Student: What surface of the target, the transcriptional regulator MraZ, does this antibody Fv cover?

Tutor: A patch of strands, loops and helices, with several acidic side chains and a few basic and nonpolar ones. The structures and binding outcomes are all computed, with no experiment behind them.

Student: The target sequence is: MVATLLYGGYQHNIDKKGRLAIPSKLREQLGESFMICRGIYGKRCLCVYSTENWNNLVSAIGSLPNAKASVVKRFLYDGAFEVSFDSQGRILIPSTLREYANLDVEAHIIGMDTNLEIWNKELWDEENARYSPESVAEIVETLDF

The starting Fv is: VH: EVQLQESGPSLVKPSQTLSLTCSVTGDSITSDDWSWIRKFPGNKLEYMGYIEYSGDPSYHPSLKSRISITRDTSKNQYYLQLNSVTTEDTATYYCASMQGKVWGAGTTVTVSS VL: DIVLTQSPATLSVTPGDSVSLSCRASQSVGLRLHWYQQKSHESPRLLIKYASIRNSGIPSRFSGSGSGTDFTLSINSVETEDFGMYFCQQRSLDTITFGGGTKLEIK

This is the structural model for those sequences.
């Protein structure tokens, strides 16, 4: 079977111990052990990668010039953690990552093909409000499909 | 529309237990986290604790030895118990959603002999 | 234990003035700083969440700014219904605390 891409948007609460339930559909794609890190696209969110997708990301970074690759690796690796699900399908988000992404209670989880992102829900809504359907359409117009 | 309403005694004697009820309408108490907050004379607010959607409570460390927050999902209510009260527990008590978007009207409790 | 220090304790102004209220945290809270208003005989009302996001229904004359340890609530052109107490609150997963409040009163 060809692996299904990660997609879908979900809202779950983080409990007092810092645990976040991940939707079962997304759990199947992550496997038993996977990586959580700081988002690498300039936003204060977290990214979660299956081991396979993590390895692909690391390989892609290796194609950059050494100086640029080192900048990305330092940012990525300094905040990277290997995590797994508990018996209820929850992950414990490390406290340093919760501080980075301003996570407290409400989280938004979104599949992004090869990873998922975890956002503070209110900050997610604010970020999305910045982009109109028209601005998205302008980007799409540059594609050939 | 979500609404919260506090109920309970307005007068409690020192050393007794203060018991308050928060009745929630317009939403299930299992769909959110719910808190107790109090305002002292002199306009100081204290966050006392909350109960998670799962039923697990969390308490401010200064109150942990004498506070209990519980719920009854069949009545859609959650409760505050504060043991061994003193005159320093005289305050207006509020129930509120955890994120502070919805508040009850508050109930004033006086602790005196 | 994160302490929130609000200043000034009291701010006396004439309607139409623009004001700024300060909240300082004893350690960084990132963007997890919220502002409440409490008028006489009313429950607290959430004004600003996550430092700068207005809660639904809050007039645009209220705005918030800051991150980390230093935060400001600004009120452009104070109206008579704005007088009352203003509190900041931080919410971490470990603790939730309020500042001591600023009283906004008519001059």

How do they meet?

Tutor: I number each chain sequentially and mark binder residues HC or LC, for heavy or light chain; unmarked residues are the target's. HC Glu52 lies against Asp15 and Lys16, and HC Met98 against Val105. The LC loops cover Arg98, Glu99, Asn102, Asp104 and Asn120, while HC Lys101 and LC Lys49 form salt bridges with Glu122. This design is our baseline.

Student: What happens with HC Pro57→Val, LC Arg91→Ile and LC Leu93→Tyr?

Tutor: The variant is a far poorer predicted binder. It has no reliable pose, so its contacts are unknown. In the baseline, LC Leu93 rests on Arg98 and Asp104, where tyrosine may be too bulky, and LC Arg91 offers a positive charge near Asp104. HC Pro57 only grazes Lys16.

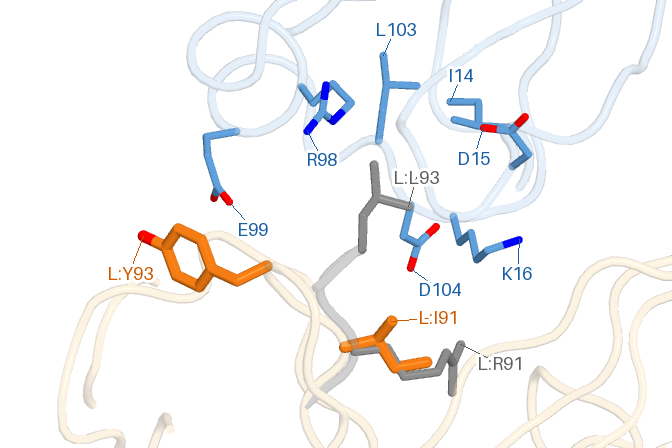
LC Leu93→Tyr and LC Arg91→Ile, overlaid on the baseline pose near Arg98 and Asp104, with old side chains gray, new ones orange and target residues blue. Dashes in these pictures mark polar contacts in a single prediction; the discussion ignores those that don't recur across predictions.

Student: And HC Tyr50→Ala, HC Asp56→Thr and LC Gly30→Ser?

Tutor: The predicted effect is strongly negative, and the pose becomes uncertain. The two HC residues only brush Lys16, as LC Gly30 does Asn102, so the old contacts don't explain the loss.

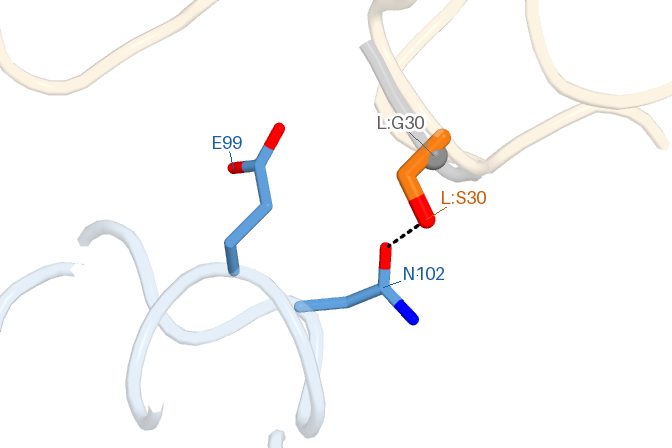
LC Gly30→Ser beside Glu99 and Asn102.

Student: How about HC Pro57→Ala, HC Met98→Phe, HC Gln99→Leu and LC Ile96→Thr?

Tutor: These are predicted to diminish binding, again without a dependable pose. Only HC Met98 has a substantial contact to lose, with Val105. Phenylalanine is also nonpolar, so the cause is unclear.

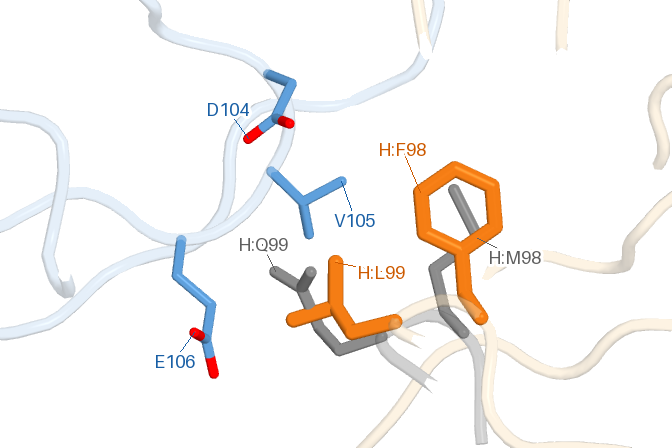
HC Gln99→Leu and HC Met98→Phe near Asp104, Val105 and Glu106.

Student: What of HC Tyr50→Phe, HC Lys101→Arg, LC Arg32→Glu and LC Tyr50→Phe?

Tutor: The set is predicted to be highly deleterious, and the Fv cannot be placed with confidence. LC Arg32 pairs with Glu99 in the baseline, so glutamate there probably turns attraction into repulsion. Phenylalanine also lacks the hydroxyl that lets LC Tyr50 hydrogen-bond to Asp104 and Asn120.

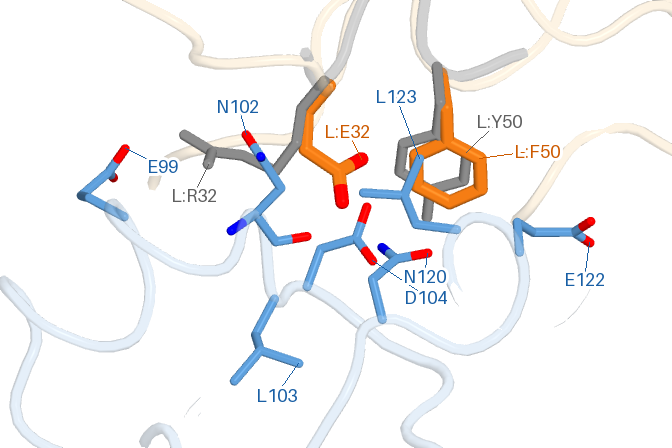
LC Tyr50→Phe and LC Arg32→Glu, overlaid on the baseline pose near Glu99, Asp104 and Asn120.

Student: Suppose we take HC Tyr50→Thr, HC Ser58→Gly, LC Leu31→Asn and LC Leu93→Ile?

Tutor: That is a much poorer predicted binder, with no settled pose. LC Leu31 lies against Asn102 and Leu123, and asparagine may make a poor neighbour for the nonpolar Leu123. Isoleucine branches closer to the backbone than LC Leu93 and may fit differently against Arg98 and Asp104.

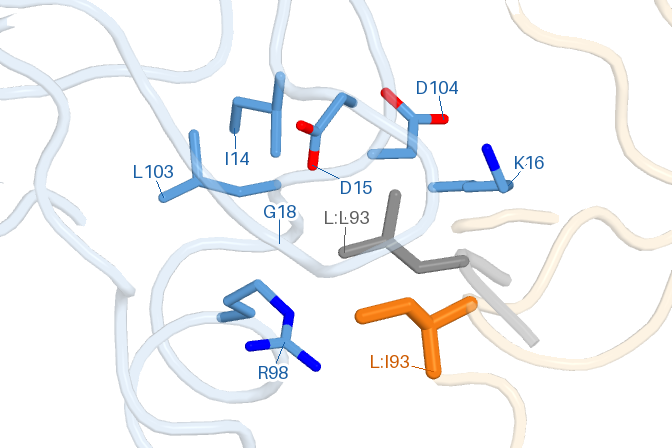
LC Leu93→Ile, overlaid on the baseline pose near Arg98 and Asp104.

Student: What about HC Asp33→Tyr, HC Ser58→Ala and LC Gly30→Asn?

Tutor: They are predicted to boost binding, and the variant becomes the baseline. HC Asp33 hardly reaches Asn13 and Val105, whereas the longer tyrosine leans on Val105 and hydrogen-bonds to the Ile14 backbone. LC Asn30 adds hydrogen bonds to Asn102 and the Glu99 backbone, while HC Ala58 stays peripheral. Either set of new contacts could account for the gain.

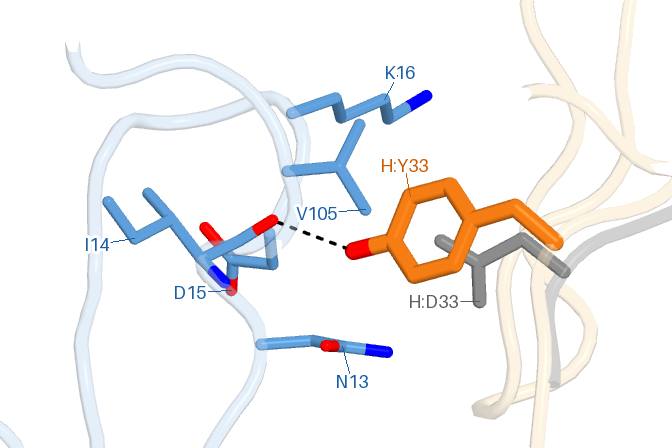
HC Asp33→Tyr near Asn13, Ile14 and Val105.

Student: From there, what do HC Tyr53→Val, HC Lys101→Glu and LC Leu31→Tyr do?

Tutor: Their predicted effect is negative. HC Val53 loses the tyrosine's contact with Asn13, and HC Glu101 replaces a salt bridge to Glu122 with a like charge. LC Tyr31 keeps the backbone hydrogen bond to Asn102 but no longer meets Leu123. The blame can't be divided among them.

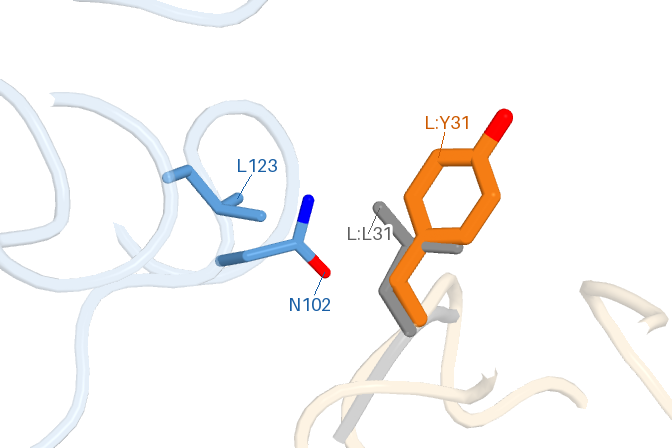
LC Leu31→Tyr near Asn102 and Leu123.

Student: And HC Tyr33→Asp, HC Glu52→Tyr, HC Lys101→Arg and LC Val29→Ile?

Tutor: This combination is predicted to diminish binding sharply and leaves the pose in doubt. Aspartate is probably too short to bridge Ile14 and Val105 as HC Tyr33 does. HC Glu52 sits near the like-charged Asp15, but it also hydrogen-bonds to the Lys16 backbone, which a bulky ring may not manage.

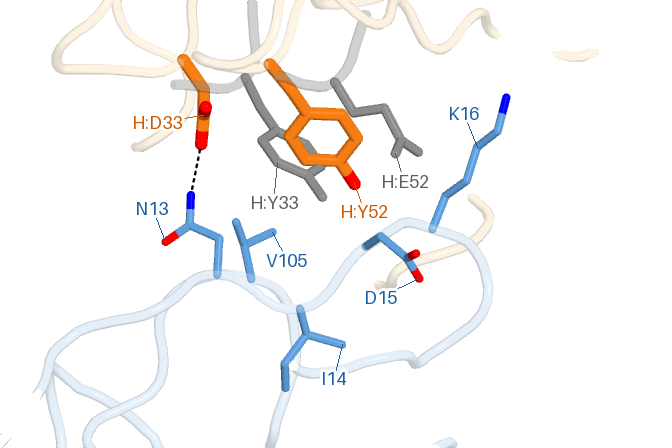
HC Tyr33→Asp and HC Glu52→Tyr near Ile14, Asp15, Lys16 and Val105.

Student: How do HC Asp56→Gly, HC Met98→Phe, LC Ile53→Tyr and LC Leu93→Tyr fare?

Tutor: They make a far poorer predicted binder, lacking a trustworthy pose. In this baseline LC Leu93 nestles among Ile14, Lys16, Asp104 and Val105, where a ring may not fit. The other swaps put contacts at risk too: HC Asp56 with Lys16, HC Met98 with Val105, and LC Ile53 with Glu126.

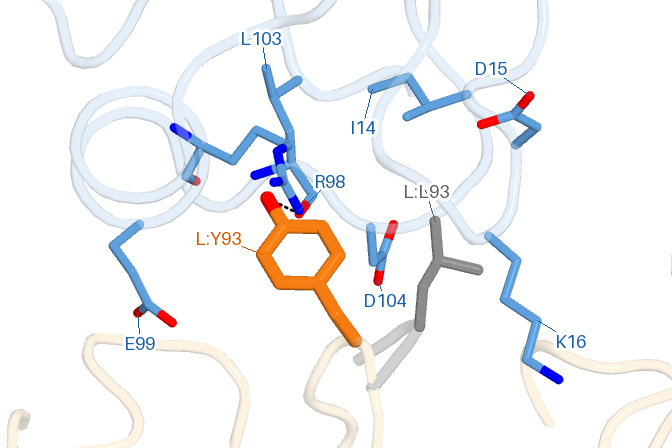
LC Leu93→Tyr near Ile14, Lys16 and Asp104.

Student: What comes of HC Met98→Tyr, HC Gln99→Ser, HC Lys101→Glu and LC Arg54→Leu?

Tutor: Together they are predicted to be beneficial, and all carry into a new baseline. HC Tyr98 keeps methionine's contact with Val105 and adds a hydrogen bond to Asp104. That aspartate loses LC Arg32 and LC Tyr50 as partners, but gains a salt bridge from LC Arg91 and a backbone hydrogen bond from LC Leu93. HC Ser99 and LC Leu54 make no consistent target contact.

HC Glu101 again faces Glu122, so the lysine's salt bridge is evidently dispensable here. The rearrangement around Asp104 plausibly outweighs the repulsion.

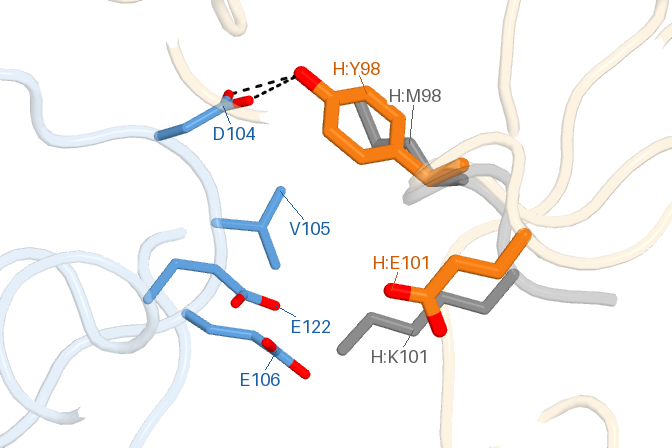
HC Met98→Tyr and HC Lys101→Glu near Asp104, Val105 and Glu122.

Student: What about HC Tyr33→Phe, HC Tyr98→Trp, LC Asn30→Leu and LC Tyr50→Trp?

Tutor: The predicted effect is heavily negative, and no convincing pose emerges. All four original residues make hydrogen bonds: HC Tyr33 to Ile14, HC Tyr98 to Asp104, LC Asn30 to Glu99, Tyr100 and Asn102, and LC Tyr50 to Asn120. Phenylalanine and leucine side chains cannot do that, and tryptophan is larger, with its donor placed differently.

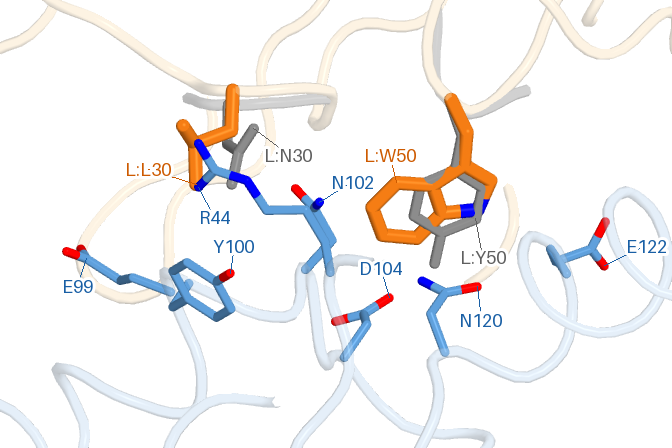
LC Tyr50→Trp and LC Asn30→Leu near Glu99, Asn102 and Asn120.

Student: And with HC Tyr33→Ile, HC Asp56→Glu, LC Tyr50→His and LC Leu93→Ile?

Tutor: Those swaps are predicted to be severely deleterious, with the pose unresolved. Isoleucine lacks HC Tyr33's reach and hydroxyl, and histidine may be too small to span Asn120, Glu122 and Leu123 as LC Tyr50 does. LC Leu93's well-surrounded site may also be sensitive to shape.

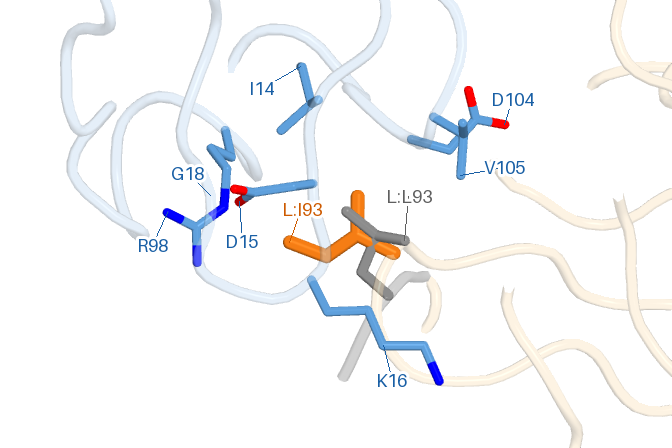
LC Leu93→Ile near Ile14, Lys16, Asp104 and Val105.

Student: What happens with HC Tyr53→Ser, LC Arg32→Val and LC Leu93→Asn?

Tutor: They are predicted to diminish binding greatly. LC Val32 still touches Asn102 but loses arginine's hydrogen bonds and its salt bridge to Glu99, and nearby LC Asn30 lets go of Asn102. LC Asn93 keeps none of leucine's contacts, perhaps being too polar for Ile14 and Val105. HC Ser53 no longer reaches Asn13.

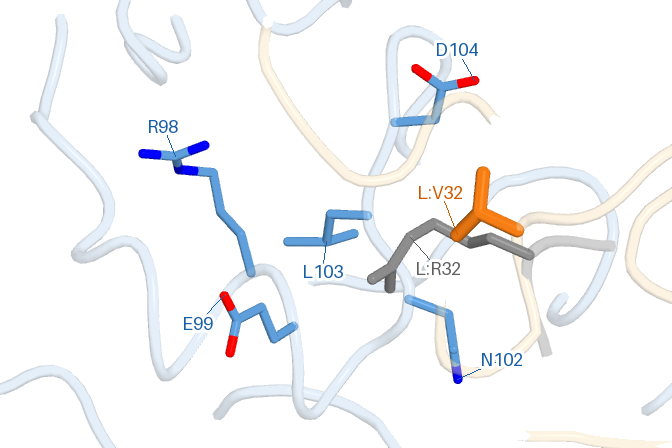
LC Arg32→Val near Glu99 and Asn102.

Student: How about HC Pro57→Glu, HC Tyr98→Asn and LC Leu93→Ala?

Tutor: The result is a much poorer predicted binder. HC Asn98 loses the bond to Asp104 and scarcely reaches Val105. LC Ala93 gives up leucine's contacts, bonding through its backbone to Glu99 instead. HC Glu57 gains a backbone hydrogen bond to Lys16, but that apparently can't offset shrinking two side chains around Asp104 and Val105.

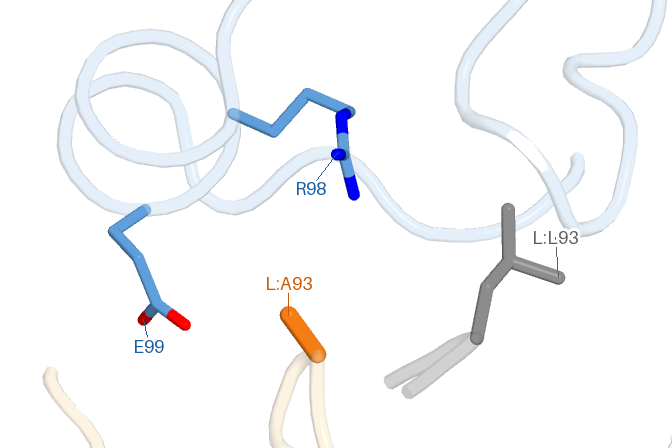
LC Leu93→Ala near Arg98 and Glu99, with the baseline binder overlaid on the variant's pose.

Student: And HC Tyr53→Leu, HC Ser54→Asp, LC Asn30→Gly and LC Thr95→Ser?

Tutor: This variant is a better predicted binder and becomes the baseline. The swapped positions don't explain why: LC Gly30 gives up asparagine's hydrogen bonds, HC Leu53 only skims Asn13, and HC Asp54 and LC Ser95 stay off the target. The gain may be indirect, since HC Tyr33 now meets Asn13 and HC Asp56 forms a salt bridge with Lys16, although LC Asp94 loses one with Arg98.

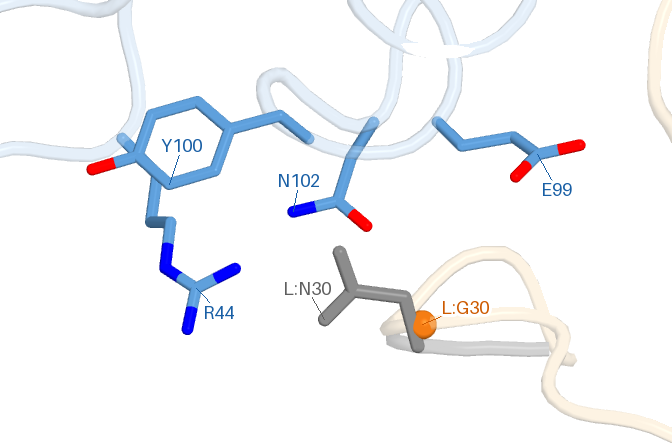
LC Asn30→Gly near Glu99, Tyr100 and Asn102.

Student: Which design is best overall?

Tutor: That one, a far better predicted binder than the start, with a confidently modelled interface. It carries HC Asp33→Tyr, HC Tyr53→Leu, HC Ser54→Asp, HC Ser58→Ala, HC Met98→Tyr, HC Gln99→Ser, HC Lys101→Glu, LC Arg54→Leu and LC Thr95→Ser, with LC Gly30 restored.

Its sequence is: VH: EVQLQESGPSLVKPSQTLSLTCSVTGDSITSDYWSWIRKFPGNKLEYMGYIELDGDPAYHPSLKSRISITRDTSKNQYYLQLNSVTTEDTATYYCASYSGEVWGAGTTVTVSS VL: DIVLTQSPATLSVTPGDSVSLSCRASQSVGLRLHWYQQKSHESPRLLIKYASILNSGIPSRFSGSGSGTDFTLSINSVETEDFGMYFCQQRSLDSITFGGGTKLEIK

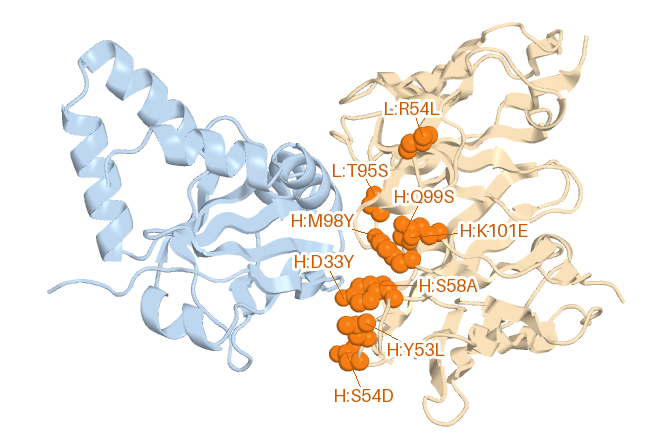
The whole final complex, with the target pale blue, the binder pale orange and side chains that differ from the start as orange spheres.

Student: So what does this target want from a binder?

Tutor: No swap appears alone, so these are patterns. The predictions favor side chains that combine close packing with hydrogen bonding: HC Tyr33 at Ile14 and Val105, HC Tyr98 at Asp104 and Val105, and LC Tyr50 at Asn120. They also favor leucine at LC 93, among Ile14, Lys16, Asp104 and Val105, and at LC 31, against Leu123.

For charged and polar partners, they favor LC Arg91 at Asp104, LC Arg32 beside Glu99, LC Lys49 at Glu122, and HC Glu52 and HC Asp56 at Lys16. The salt bridge from HC 101 and the hydrogen bonds from LC 30 appear optional.

They argue against removing LC Arg32's positive charge, or replacing those three tyrosines or LC Leu93, even with similar residues: every variant that does so is a far poorer predicted binder.